A binder for this bacterial DUF4440 domain-containing protein has to cover a surface of mixed chemistry. Aromatic and aliphatic side chains, which gain from being shielded from water, lie beside charged ones that are costly to bury without a partner.

The target sequence is: MPASRRSVLAAAGAALTSFDVAATGTNETIAELIKLSEESNATLLRGDIEKYRALISFTDDFTIMAPFGGKPTHRAELTDERMSAMGRFFRNGTLKQEVIAAYGSSDMVVLALIERAHVEVGGLPPQPWALRVTLVYRREGSGWRLAHRHADPLVGSITLEQAAALANPI

The starting design, a 66-residue minibinder, is: METFEEAFEKMMKERREAFENWIKEDVSSGSDKEEFQSMGDGMLQMVEINRADLEKEYEEKQKKKQ

Backbone model:
Amino acid sequence: MPASRRSVLAAAGAALTSFDVAATGTNETIAELIKLSEESNATLLRGDIEKYRALISFTDDFTIMAPFGGKPTHRAELTDERMSAMGRFFRNGTLKQEVIAAYGSSDMVVLALIERAHVEVGGLPPQPWALRVTLVYRREGSGWRLAHRHADPLVGSITLEQAAALANPI
Amino acid sequence: METFEEAFEKMMKERREAFENWIKEDVSSGSDKEEFQSMGDGMLQMVEINRADLEKEYEEKQKKKQ
Repeated sequence: MPASRRSVLAAAGAALTSFDVAATGTNETIAELIKLSEESNATLLRGDIEKYRALISFTDDFTIMAPFGGKPTHRAELTDERMSAMGRFFRNGTLKQEVIAAYGSSDMVVLALIERAHVEVGGLPPQPWALRVTLVYRREGSGWRLAHRHADPLVGSITLEQAAALANPI
Repeated sequence: METFEEAFEKMMKERREAFENWIKEDVSSGSDKEEFQSMGDGMLQMVEINRADLEKEYEEKQKKKQ
């Protein structure tokens, strides 16, 4: 028996901080998807589209609501050409992800995140780019696929007048 | 002397032109050009939302030059 097995089940009378670190299958999956989400988006922001495509898998019904406004994007619109252009759109970016919340079941994981990036976008000089993001992953067979991404800019509160102006559709 | 309004309008024009040039040079299909143009329009709208913060930064930079 290892002589160094001092346990968090220490002597009676001690106050124990008991964190349940025994991961369920769901907790392990959440941790893996958090890492995958950060790594995959970091590759995209660097413009490494080949690695991004190797890391990411979309559901057939995938949708994205982009942070810039505009119409939702559906899976069929993410052609090889569009993906290549996405890889040229973002250049030299770095990412730090902050997890606000994670929700999981056996077949769905939802991540609420802040993504803090610094990146060249569409030929513009490098700039800070912070987003509020929701990701929905769905289990399909033995793997997990991204079903939805919704993002908007991480901005301070806007006035009611500004909100009304933005709510007018394109 | 250049006002913030003049500097802001110049910056917005330059950003739009740079992004339109990027689309011309880096996006091949017409439908993808439309999608990236919409993204560029949205980016410019997000800059407009931050106009007050940019004005404050502009005024602070003008003070440091004096």

One helical stretch of the target presents E81, R82, A85, M86, R88 and F89, while loops and strands supply F68, V121, G122, L124, Q127 and W129. The binder faces them with two helices and a connecting loop. All structures and binding effects described here are predictions, and none has been measured. Each round mutates the best design so far, called the parent, and mutated positions always belong to the binder.

Round 1 changes M to V at position 43, in the second helix, where the methionine touches target F68, V121 and W129. The mutation is predicted to be neutral and is not kept. Valine gives up F68 but still reaches V121 and W129, so a shorter nonpolar side chain appears to suffice.

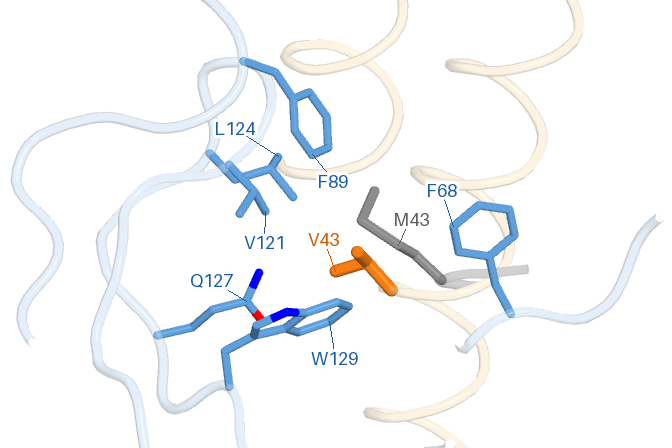
M to V at position 43 near target F68, V121 and W129, with the old side chain gray, the new one orange and target residues blue. Throughout, dashed lines are the polar contacts of just the one model drawn; the text follows the consensus of the predictions, so the two can differ.

Round 2 changes F to R at position 19, a first-helix residue lying against target F89 and G122. The variant ranks worse, and the calculation cannot place it reliably. A charged group is probably a poor substitute for a ring on this nonpolar patch.

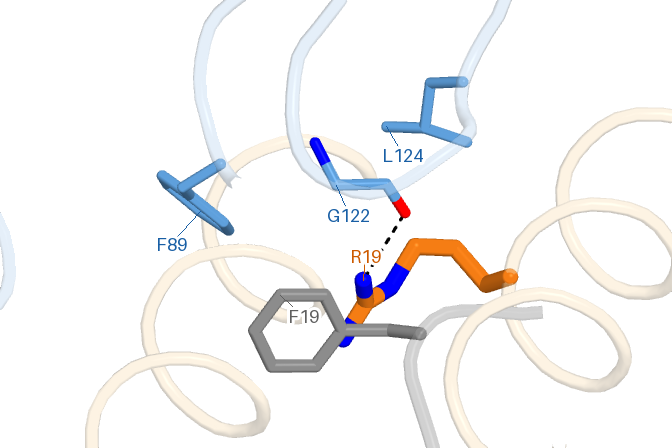
F to R at position 19, with target F89, G122 and L124.

Round 3 combines R to V at position 15 with M to K at position 39. The arginine rests on target L124, and the methionine on F68 and F89. The pair is strongly disfavored by the calculation, and no dependable complex emerges. Burying lysine between aromatic rings is a plausible cost, though either mutation could be responsible.

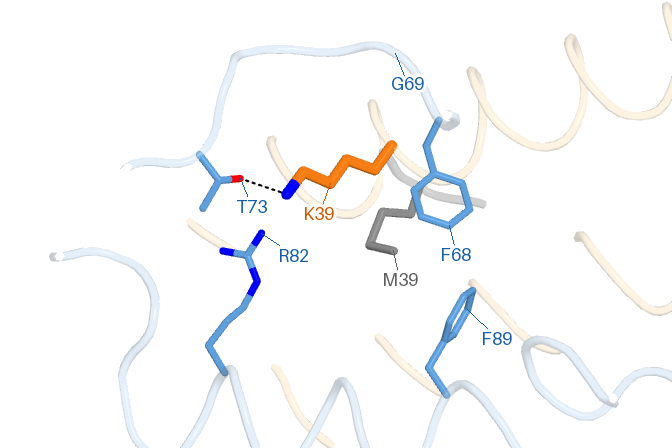
M to K at position 39, with target F68, R82 and F89.

Round 4 pairs F to L at position 19 with F to M at position 36. The first ring meets target F89 and G122, while the second, in the second helix, spans R82, A85, M86 and F89. This variant is predicted to bind far more weakly, with an uncertain placement. Removing both rings may leave too little cover around F89.

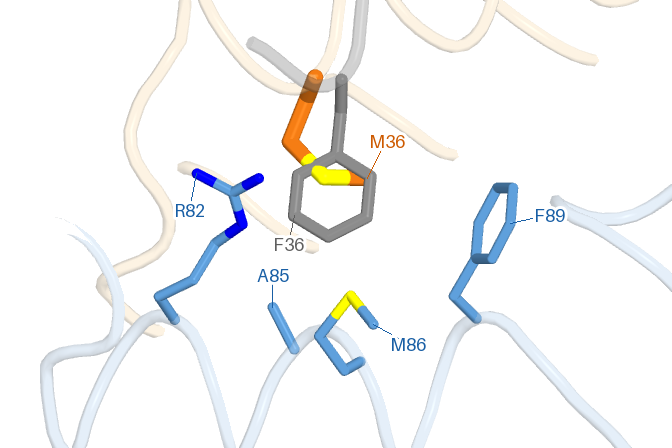
F to M at position 36, laid onto the parent's pose, with target R82, A85, M86 and F89.

Round 5 changes G to Y at position 42, where the second helix only grazes target F68. The calculation disfavors it and offers no trustworthy arrangement. There may be too little room for a ring where the helix passes the target's loop.

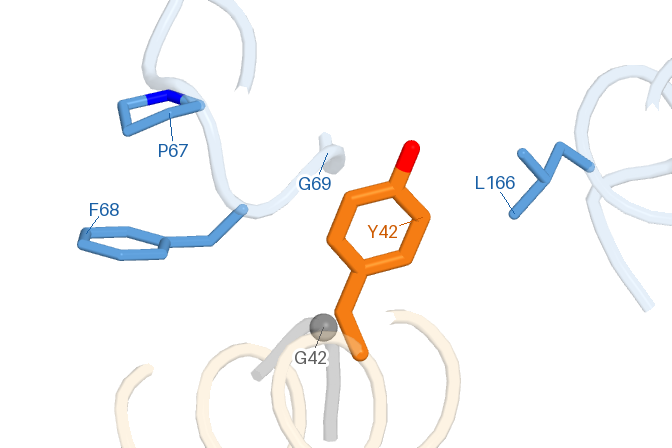
G to Y at position 42, with target P67, F68 and G69.

Round 6 makes D to Y at position 26 and G to M at position 42. The aspartate, in the binder's loop, forms a salt bridge and a backbone hydrogen bond with target R88, and the glycine skims F68. The pair ranks worse, and its binding mode is unresolved. Lost charge pairing, crowding at 42, or both could account for this.

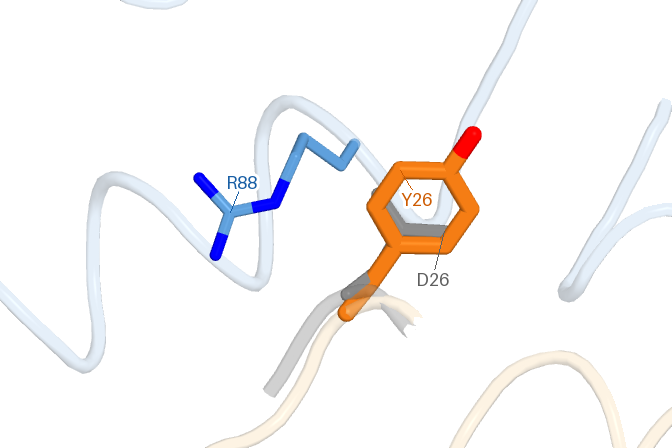
D to Y at position 26, with target R88.

Round 7 changes F to Y at position 36, adding a hydroxyl to the ring that meets target R82, A85, M86 and F89. Predicted binding is much worse, and no reliable structure results. The hydroxyl may be crowded or left without a hydrogen-bond partner.

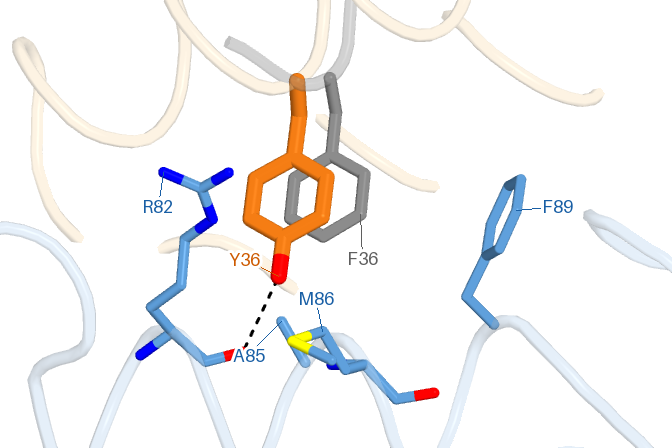
F to Y at position 36, with target R82, A85, M86 and F89.

Round 8 tries F to L at position 36, against the same target residues. It ranks far worse, again without a credible complex. Leucine is nonpolar but smaller, which suggests that this parent depends on the ring's coverage of the target helix.

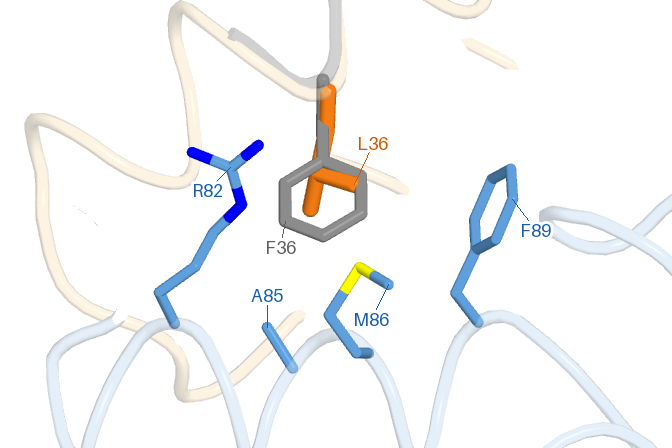
F to L at position 36, laid onto the parent's pose, with target R82, A85, M86 and F89.

Round 9 combines R to Y at position 15, beside target L124, with M to S at position 39, beside F68 and F89. The calculation strongly disfavors the pair and leaves its placement in doubt. Serine could leave a gap between the target's rings, but its effect cannot be separated from the tyrosine's.

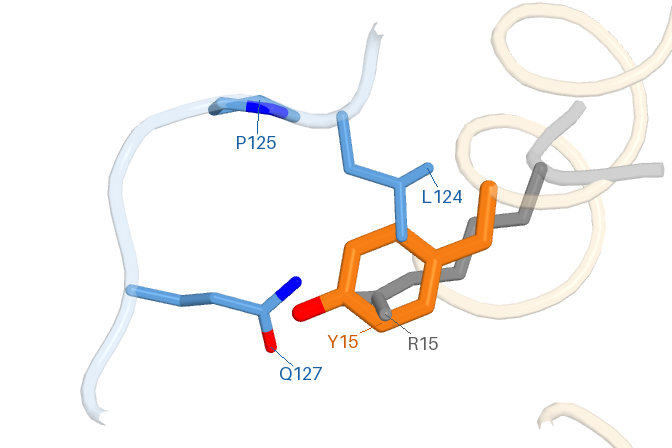
R to Y at position 15, with target L124, P125 and Q127.

Round 10 changes G to S at position 42, at the edge of target F68. The variant is predicted to bind worse and has no well-defined fit. Since small and large replacements both fall short, close approach of the helix may require glycine, though no contacts confirm this.

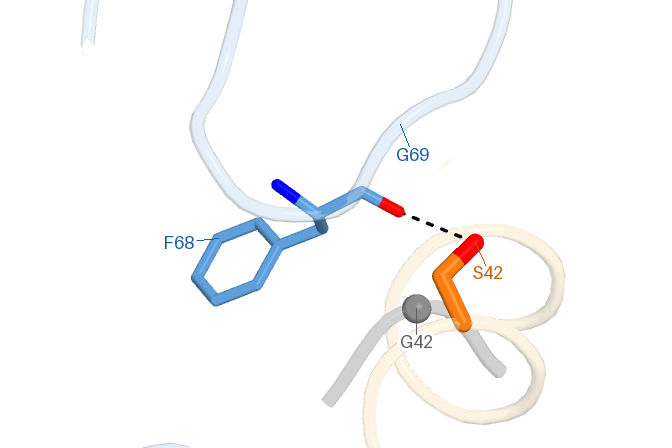
G to S at position 42, with target F68 and G69.

Round 11 changes D to F at position 32, early in the second helix, where the aspartate touches target R82 and sits near the like-charged E81. The ranking is essentially unchanged, so the starting design remains the parent. The ring contacts E81, R82 and A85, and binder E35 gains a salt bridge to R82. However, binder S28 loses its hydrogen bond to E81 and F19 moves from F89 to L124, so gains and losses may cancel.

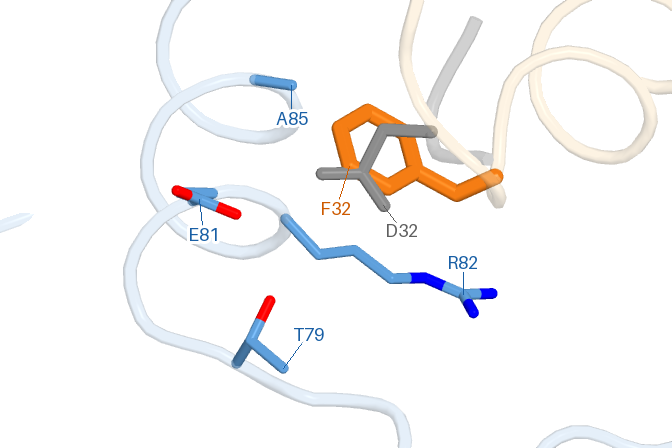
D to F at position 32, with target E81, R82 and A85.

Round 12 changes E to F at position 35, a second-helix residue leaning on target R82. This design is predicted to bind more tightly and becomes the parent. The ring keeps R82 and reaches M86, while binder M39 trades F68 for W129 and M46 picks up F68. Phenylalanine probably helps by covering both the methionine and the nonpolar stem of the arginine.

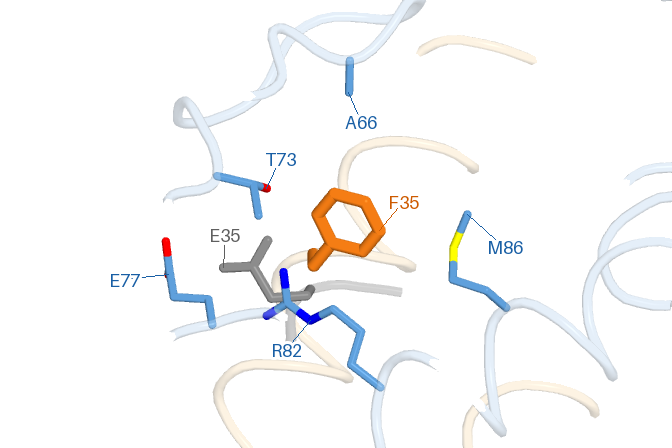
E to F at position 35, with target R82 and M86.

Round 13 tests R to V at position 15 alone. In the new parent, this first-helix arginine only brushes target L124 and Q127. The mutation is predicted to be deleterious. Valine does contact L124, and binder I49 gains a backbone hydrogen bond to Q162, but M39 loses W129. That loss may matter, although the contacts give no clear explanation.

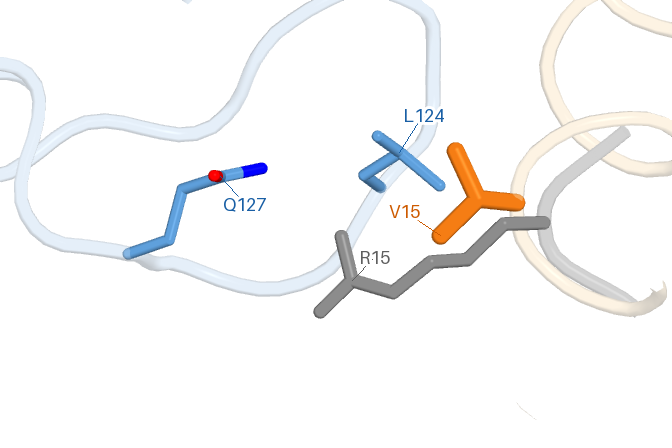
R to V at position 15, with target L124 and Q127.

Round 14 pairs D to Y at position 32 with E to D at position 48. D32 now forms a salt bridge with target R82, while E48 has no consistent partner on the target. The variant ranks worse. Tyrosine lies against E81 and R82 without the charge pairing, binder S28 loses its hydrogen bond to E81, and D48 stays out of steady contact. The lost polar interactions are a likely cause, but an effect of D48 on the helix cannot be excluded.

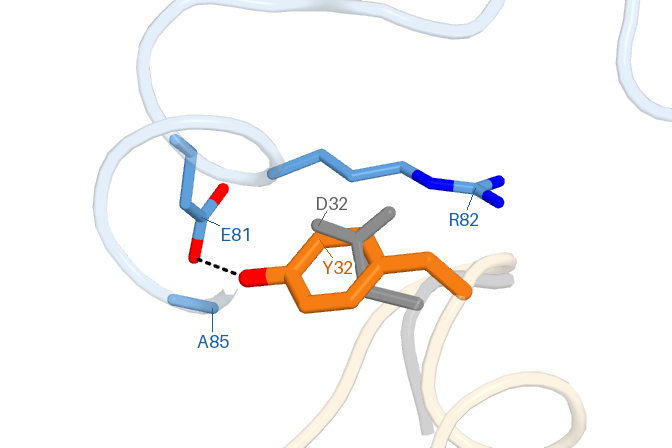
D to Y at position 32, with target E81, R82 and A85.

Round 15 changes M to R at position 43, which in this parent nestles among target V121, L124 and W129. Binding is predicted to be far weaker, and the complex is no longer modelled with confidence. A pocket that accepted valine probably cannot compensate for a buried charge.

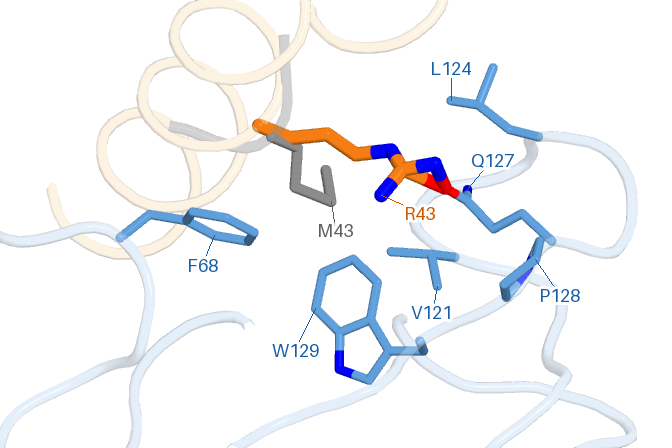
M to R at position 43, with target V121, L124 and W129.

Round 16 returns to F to L at position 36, where the ring now touches target A85, M86 and F89. This time the mutation is favored by the calculation and is carried forward. Leucine holds A85 and F89, and binder M39 regains F68. Binder S28 switches its hydrogen bond from E81 to R88, while D26 loses its backbone bond to R88 and M46 loses V155. The only difference from round 8 is F35, whose cover of R82 and M86 plausibly frees position 36 to take a smaller residue. A mutation's value can depend on its neighbors.

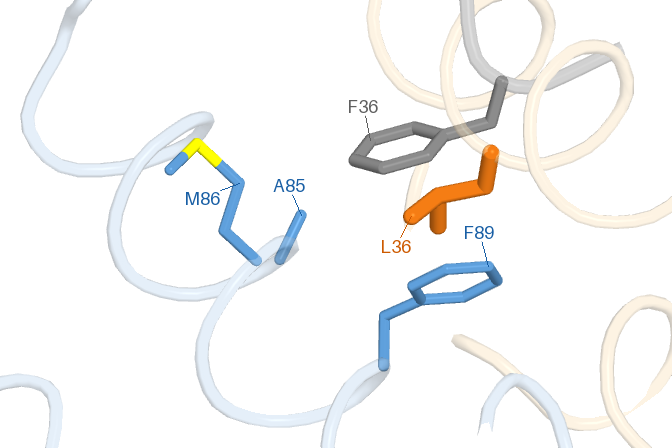
F to L at position 36, with target A85, M86 and F89.

Round 17 combines V to A at position 27, a loop residue just within reach of target R88, with L to I at position 44, which meets L124 from the second helix. The pair is predicted to be beneficial, and both mutations are kept. Each new residue has the same partner as the old one, so the contacts do not explain the gain, and neither mutation can be credited alone.

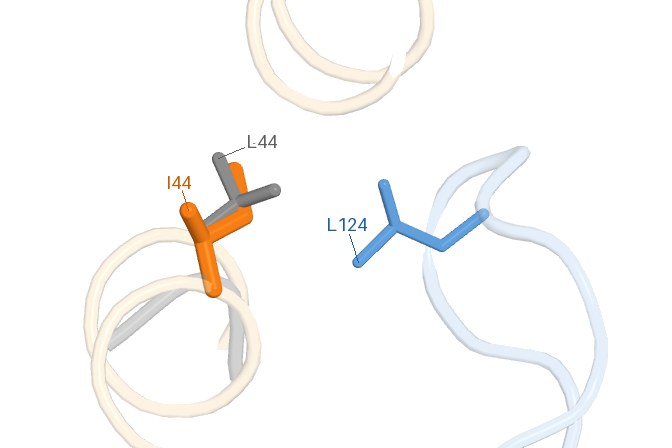
L to I at position 44, with target L124.

The best design overall carries A27, F35, L36 and I44. It ranks far better than the start, and its interface is predicted with confidence.

Its sequence is: METFEEAFEKMMKERREAFENWIKEDASSGSDKEFLQSMGDGMIQMVEINRADLEKEYEEKQKKKQ

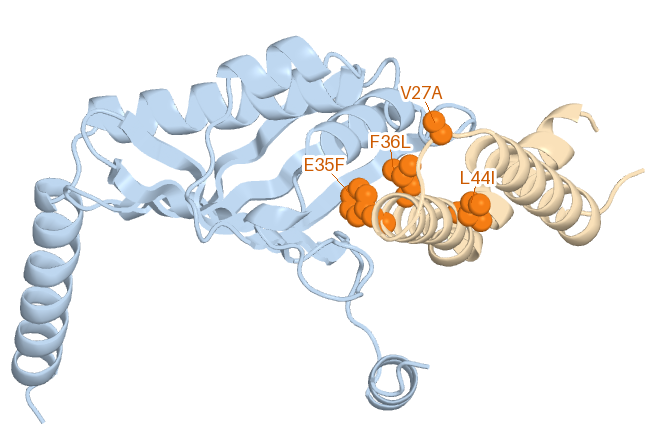
The final complex, with the target pale blue, the binder pale orange and side chains that differ from the start as orange spheres.

For this target, the predictions favor a nonpolar center with charge pairs at its rim. Binder F35 covers target R82 and M86, and with it in place, leucine is preferred at 36 against A85 and F89. M39 sits among P67, F68, F89 and W129, and position 43 needs a nonpolar residue for V121 and W129. F19 and W22 cover the loop around G122, with W22 also reaching F89, while I44 meets L124 and M46 meets F68 and P153. At the rim, the modelled complex pairs binder D26 with R88 and D32 with R82, and R15 hydrogen-bonds to Q127.

The calculations argue against arginine at 19 or 43, valine at 15, replacing the glycine at 42, and tyrosine or leucine at 36 without the ring at 35. Polar residues at 39 and the loss of D26 also look unfavorable, though each was tested only alongside another mutation.